User: The site on Group-specific protein is a helix and an adjoining loop where greasy side chains lie among charged ones. How can a 72-residue minibinder cover the first kind while accommodating the second?

Target: MIKVEIDEIEVRRMYLEKLKEKMKEVESELVFWDSKELMRRTCMCWNTIQDKFFFDPRFPKFKVGGKWYFPTKETREFLIEWLYEQPRY

Starting binder: SPYEIVMAVAEIRLEIMLARIRRRIREANAEAEATGSEREARRIKADALQFAADLFDRNIDDLQELERRLAQ

The predicted pose of the binder on its target:
Amino acid sequence: MIKVEIDEIEVRRMYLEKLKEKMKEVESELVFWDSKELMRRTCMCWNTIQDKFFFDPRFPKFKVGGKWYFPTKETREFLIEWLYEQPRY
Amino acid sequence: SPYEIVMAVAEIRLEIMLARIRRRIREANAEAEATGSEREARRIKADALQFAADLFDRNIDDLQELERRLAQ
């Protein structure tokens, strides 16, 4: 007869490690992106961004102190919507 | 800090979850022993382990969201 058992010491350790990892994700989340982060997140160079969507009136861009910033949530929503509008081959 | 608050809540919830998991495992072991089918016994035990995994995953997601909300 084989019974299910759990090692509660190990389960506590694994749970807390995973929770701490997930908490680090929150601490590293950016409120808005700069141009470098936008390029990294889209896998596009700046010329491509400017050619494709930077001047789209729906694209949420804000100029602060001579630099462009993009609110993370709204930018993600725009990018997904914009991507689905592009031609599929 | 939001991190410290979440970790304190997590310790309390962990004890509650472990109590629920212990109960579920006891019930699963008893049900599996009572069945005449090896296949059914394996299914019963797998379901109990899945219950535990789901409970932890949901709790971690809830606590991560709590931290996010507290950080606002």

Model: Every structure and outcome here is predicted by a model, with no binding measurements behind it. Each step is compared with the parent sequence, the best design so far.

User: What happens on changing the binder's asparagine 59 to phenylalanine?

Model: It ranks lower. In helix 2, Asn59 lies against target Tyr15 and hydrogen-bonds to it. Phenylalanine cannot make that bond and may be too bulky, but the variant has no reliable pose to check.

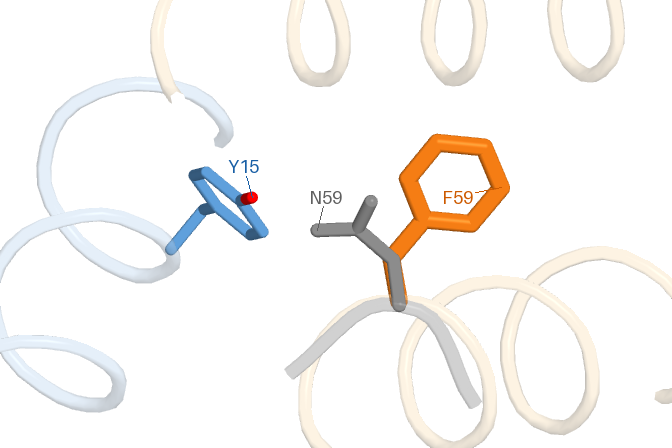
Asparagine 59 to phenylalanine near target Tyr15, with the old side chain gray, the new orange and the target blue. The close-ups each come from a single predicted structure, whose polar contacts are dashed; the text counts only contacts that most of the models share.

User: And arginine 68 to lysine?

Model: Computed binding goes down. Arg68, late in helix 2, touches target Val26 and forms a salt bridge with target Glu29. Lysine keeps the charge, so arginine's reach may matter, though the variant's placement is uncertain.

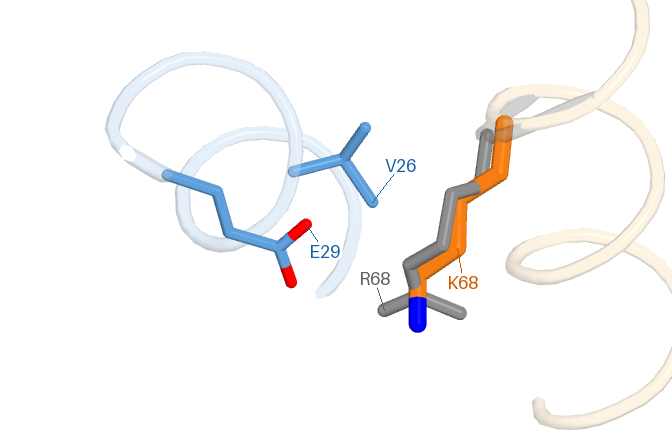
Arginine 68 to lysine near target Val26 and Glu29.

User: Asparagine 29 to arginine?

Model: The calculation disfavors it. In helix 1, Asn29 meets target Lys3 and Val4, hydrogen-bonding to the latter's backbone. A short amide plausibly suits that spacing; the arginine variant cannot be placed confidently.

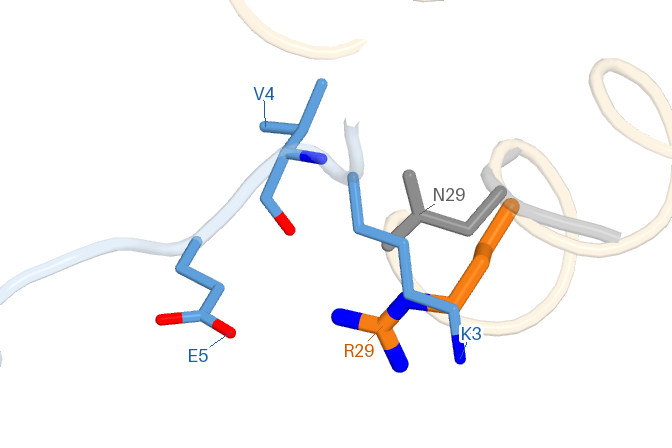
Asparagine 29 to arginine near target Lys3, Val4 and Glu5.

User: Isoleucine 25 to alanine, with asparagine 59 to isoleucine?

Model: The pair comes out ahead and becomes the parent sequence. Ala25 in helix 1 keeps target Val4 but gives up Ile6, while Ile59 offers target Tyr15 a purely nonpolar surface. That tyrosine now hydrogen-bonds to binder Ala10's backbone, and binder Arg22 no longer sits near the like-charged target Arg12. Neither change can be credited alone.

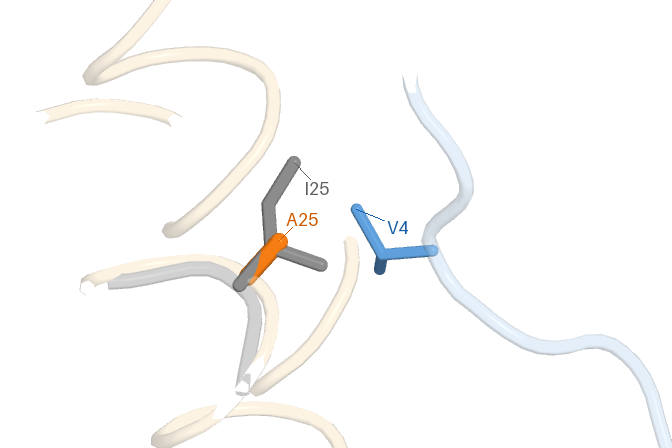
Isoleucine 25 to alanine near target Val4.

User: Phenylalanine 56 to valine, with leucine 63 to methionine?

Model: Together they rank far lower, with no dependable pose. In helix 2, Phe56 covers target Met14, Tyr15 and Lys18, and Leu63 meets target Leu19. Valine may leave a hollow and flexible methionine may fit less snugly, but their effects are not separated.

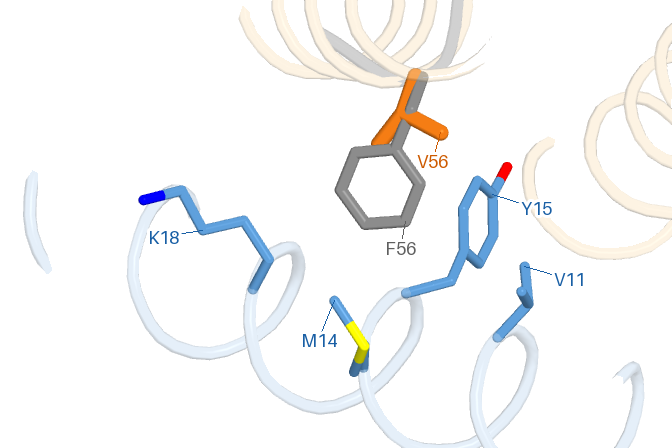
Phenylalanine 56 to valine near target Val11, Met14, Tyr15 and Lys18.

User: Glutamate 15 to alanine?

Model: Computed binding goes down sharply. Glu15 in helix 1 forms a salt bridge with target Arg12, which alanine cannot do. That loss is a possible cause, though no trustworthy pose emerges.

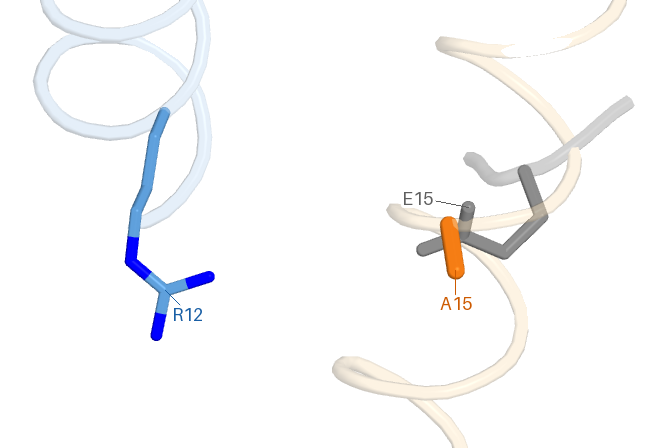
Glutamate 15 to alanine near target Arg12.

User: Methionine 17 to tyrosine?

Model: It comes out far behind. Met17 in helix 1 rests against target Tyr15. A rigid ring may not fit where a flexible chain does, but the modelled complex is too uncertain to tell.

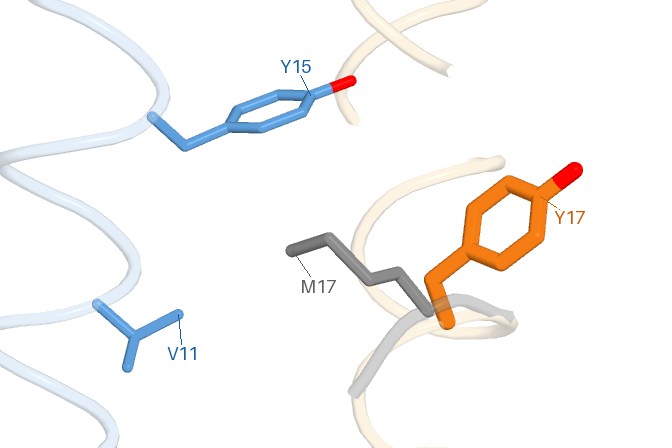
Methionine 17 to tyrosine near target Val11 and Tyr15.

User: Methionine 7 to leucine?

Model: This is strongly disfavored. Met7, early in helix 1, contacts target Leu19. Leucine is also greasy, so its shorter, branched shape may be the trouble; there is no reliable pose to confirm that.

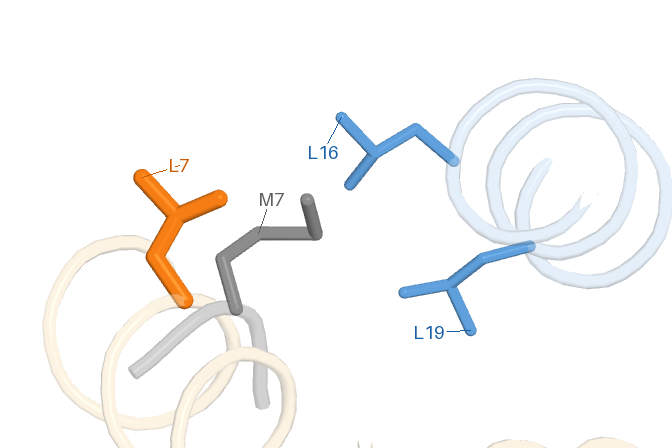
Methionine 7 to leucine near target Leu16 and Leu19.

User: Glutamate 67 to tyrosine?

Model: It scores far above the parent sequence and is carried forward. Glu67 in helix 2 touches target Met23 and Val26 and pairs with target Arg40. Tyrosine gives up that salt bridge, keeps both nonpolar neighbors, and adds packing and a hydrogen bond with target Glu27. A hydroxyl-tipped ring probably suits this greasy patch with its acidic edge. Binder Leu14's backbone also gains a hydrogen bond to target Tyr15.

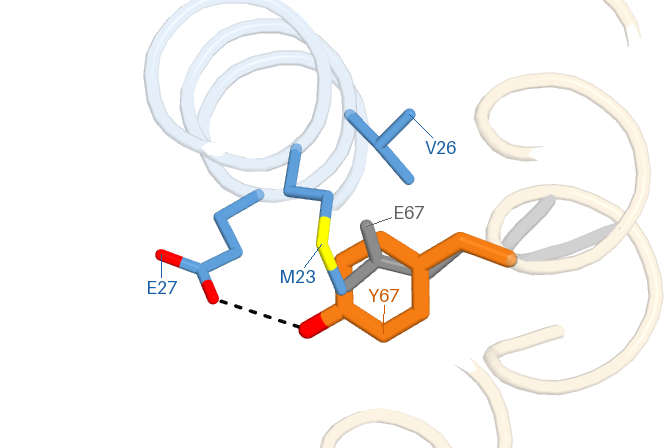
Glutamate 67 to tyrosine near target Met23, Val26 and Glu27.

User: Isoleucine 60 to phenylalanine, with arginine 68 to tryptophan?

Model: The pair falls far behind. In helix 2, Phe60 keeps isoleucine's contacts with target Tyr15, Lys18 and Leu19 but loses Lys22. Trp68 lies against target Glu29 and Arg76, without the salt bridge or the Val26 contact. Binder Leu14 also loses its backbone bond. Either larger ring could be disturbing the fit.

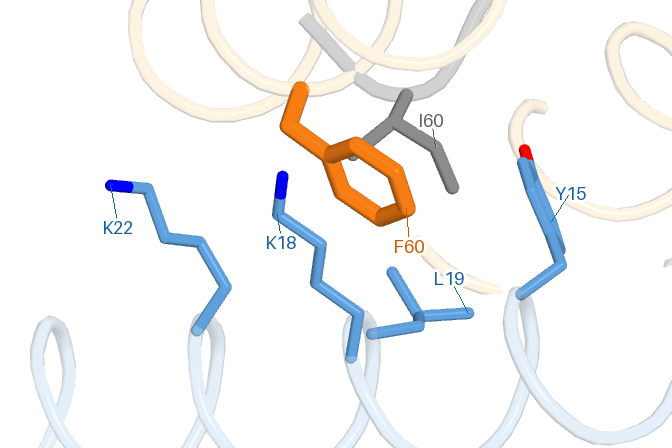
Isoleucine 60 to phenylalanine near target Tyr15, Lys18, Leu19 and Lys22.

User: Alanine 71 to leucine?

Model: It ranks about level, so the parent sequence stays. At the end of helix 2, Ala71 contacts target Leu30, whereas leucine only grazes target Val26, apparently burying little of its extra surface.

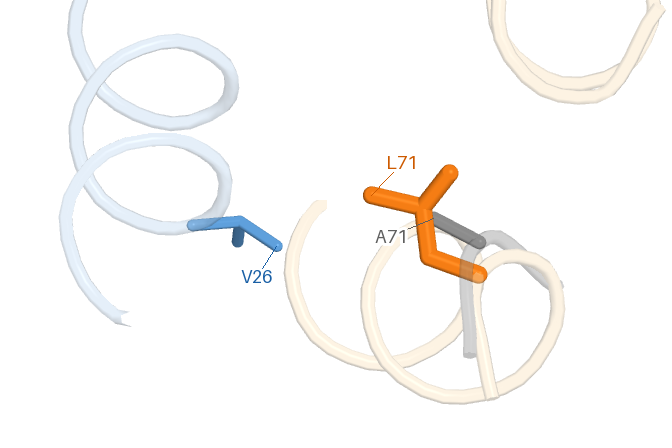
Alanine 71 to leucine near target Val26.

User: Tyrosine 3 to arginine, with isoleucine 59 to lysine?

Model: Computed binding is about unchanged, and neither is kept. Arg3 in helix 1 retains target Met23 and adds a salt bridge to target Glu27, while Lys59 lets go of target Tyr15. A gain and a loss may cancel, or both may be small.

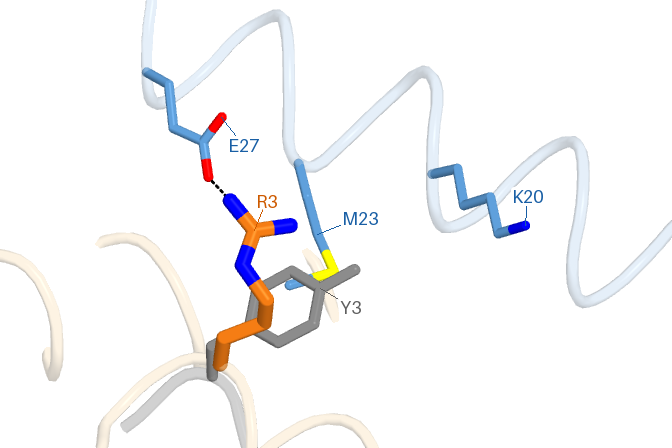
Tyrosine 3 to arginine near target Lys20, Met23 and Glu27.

User: Glutamate 15 to alanine, on the current parent sequence?

Model: It scores about the same and is not kept. The bridge from position 15 disappears, but binder Glu11 pairs with target Arg12 instead. That substitute, or the support of binder Tyr67, may explain why a previously costly change is tolerated.

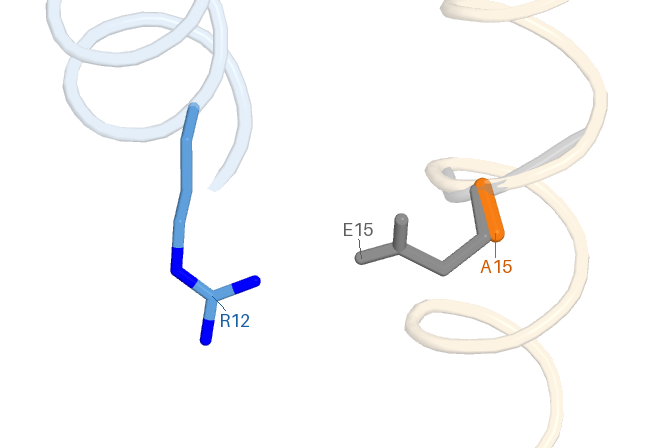
Glutamate 15 to alanine near target Arg12.

User: Glutamate 33 to asparagine?

Model: The ranking hardly moves, and glutamate stays. Glu33 in helix 1 has no lasting target contact in this parent sequence. Asparagine reaches target Met1, but a chain end may be too mobile to offer much.

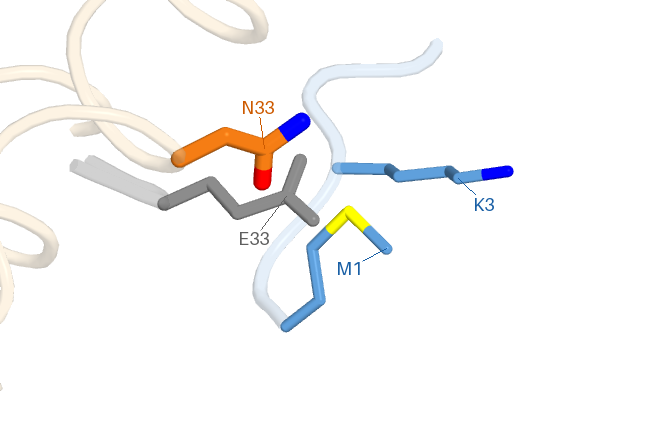
Glutamate 33 to asparagine near target Met1 and Lys3.

User: Leucine 49 to tyrosine?

Model: It is roughly a tie, so leucine remains. From helix 2, tyrosine keeps target Val4, adds Ile6 and hydrogen-bonds to the target's Glu5 backbone. The contacts do not explain the lack of gain.

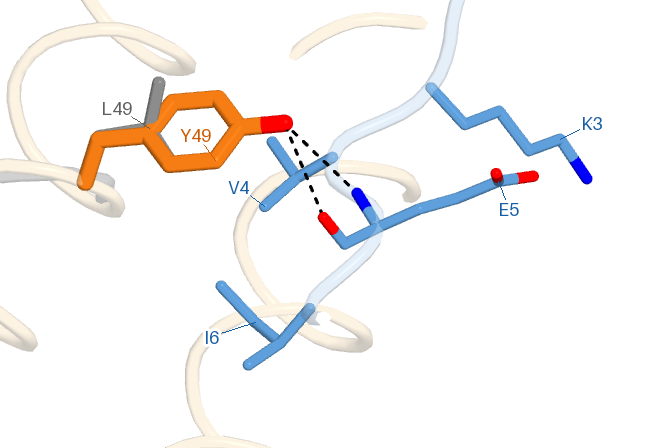
Leucine 49 to tyrosine near target Lys3, Val4, Glu5 and Ile6.

User: Alanine 10 to leucine?

Model: It scores far below the parent sequence. Ala10 in helix 1 nestles against target Tyr15. Leucine keeps that contact and reaches target Leu19, but the backbone hydrogen bonds from binder positions 10 and 14 to Tyr15 vanish, suggesting that its bulk displaces the ring.

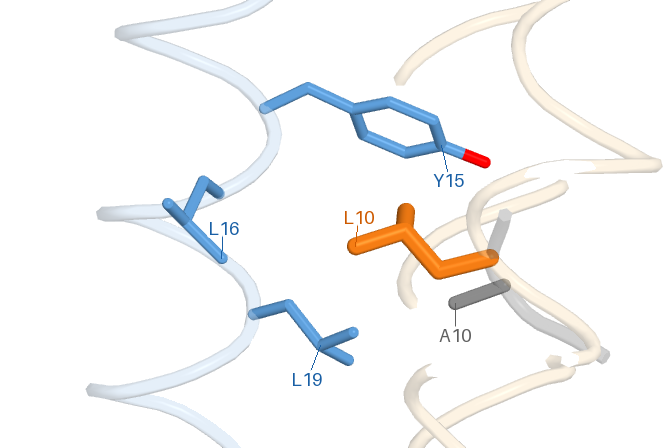
Alanine 10 to leucine near target Tyr15, Leu16 and Leu19.

User: Alanine 32 to isoleucine?

Model: The calculation favors it, and it joins the parent sequence. Ala32 in helix 1 has no stable target partner; isoleucine reaches target Ile2, as binder Ala41 and Lys45 now do too. Lys45 shifts its hydrogen bond from the backbone of target Ile2 to that of Lys3. A small hydrophobic cluster around the loop likely accounts for the gain.

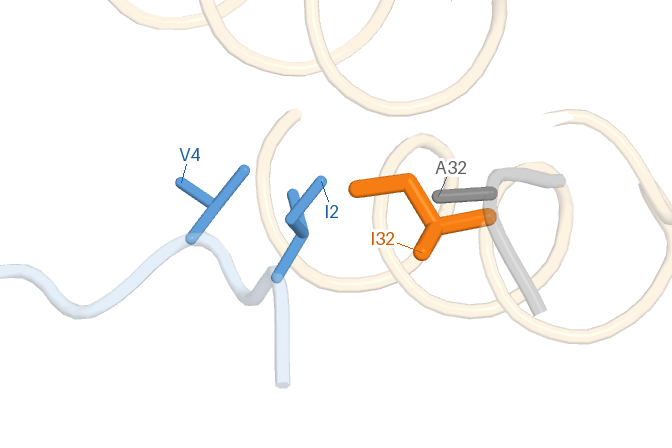
Alanine 32 to isoleucine near target Ile2 and Val4.

User: Leucine 14 to glycine?

Model: It comes out about even and is not adopted. Leu14 in helix 1 lies against target Arg12 and Tyr15. Glycine loses that packing but keeps the backbone hydrogen bond to Tyr15, so the side chain may contribute little.

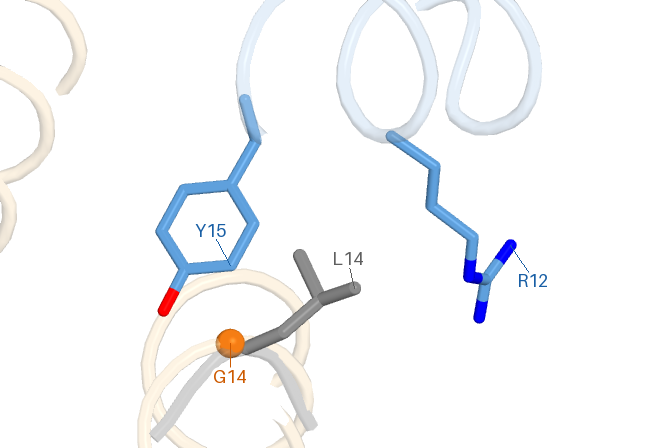
Leucine 14 to glycine near target Arg12 and Tyr15.

User: Which design ranks highest overall?

Model: The one combining isoleucine 25 to alanine, alanine 32 to isoleucine, asparagine 59 to isoleucine and glutamate 67 to tyrosine. It ranks far above the start, with a confidently predicted interface.

Best binder: SPYEIVMAVAEIRLEIMLARIRRRAREANAEIEATGSEREARRIKADALQFAADLFDRIIDDLQELYRRLAQ

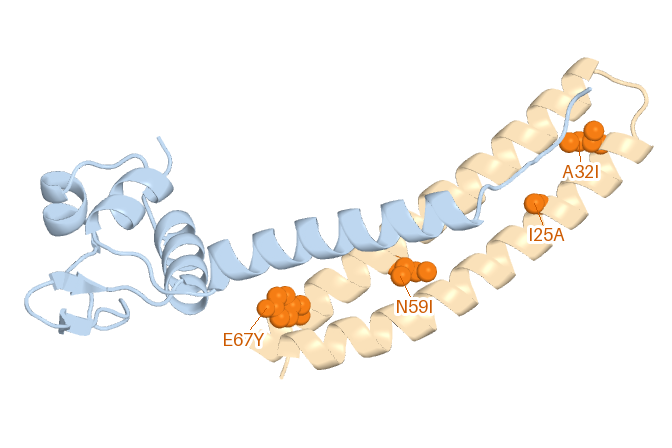
The whole complex, target pale blue and binder pale orange, with side chains that differ from the start as orange spheres.

User: What does this target want from a binder?

Model: The predictions favor close-fitting nonpolar cover with polar partners along its edges. At one end, they favor binder Tyr67 over target Met23, Val26 and Glu27, with Arg68 beside it pairing with target Glu29. At the other, they favor binder Ile32 against target Ile2 and the short amide of Asn29 on the loop's backbone.

In the middle, around target Tyr15 and Leu19, they favor a small binder Ala10 that leaves the backbone accessible, and flexible methionines at 7 and 17. Binder Phe56, Ile59, Ile60 and Leu63, like Ala25 by the loop, have support only from paired changes. An acidic partner for target Arg12 appears useful, from binder position 15 or 11.

They disfavor leucine at binder position 7 or 10, tyrosine at 17, arginine at 29, phenylalanine at 59 and lysine at 68. Extra contacts alone, as at 33 and 49, need not raise computed binding.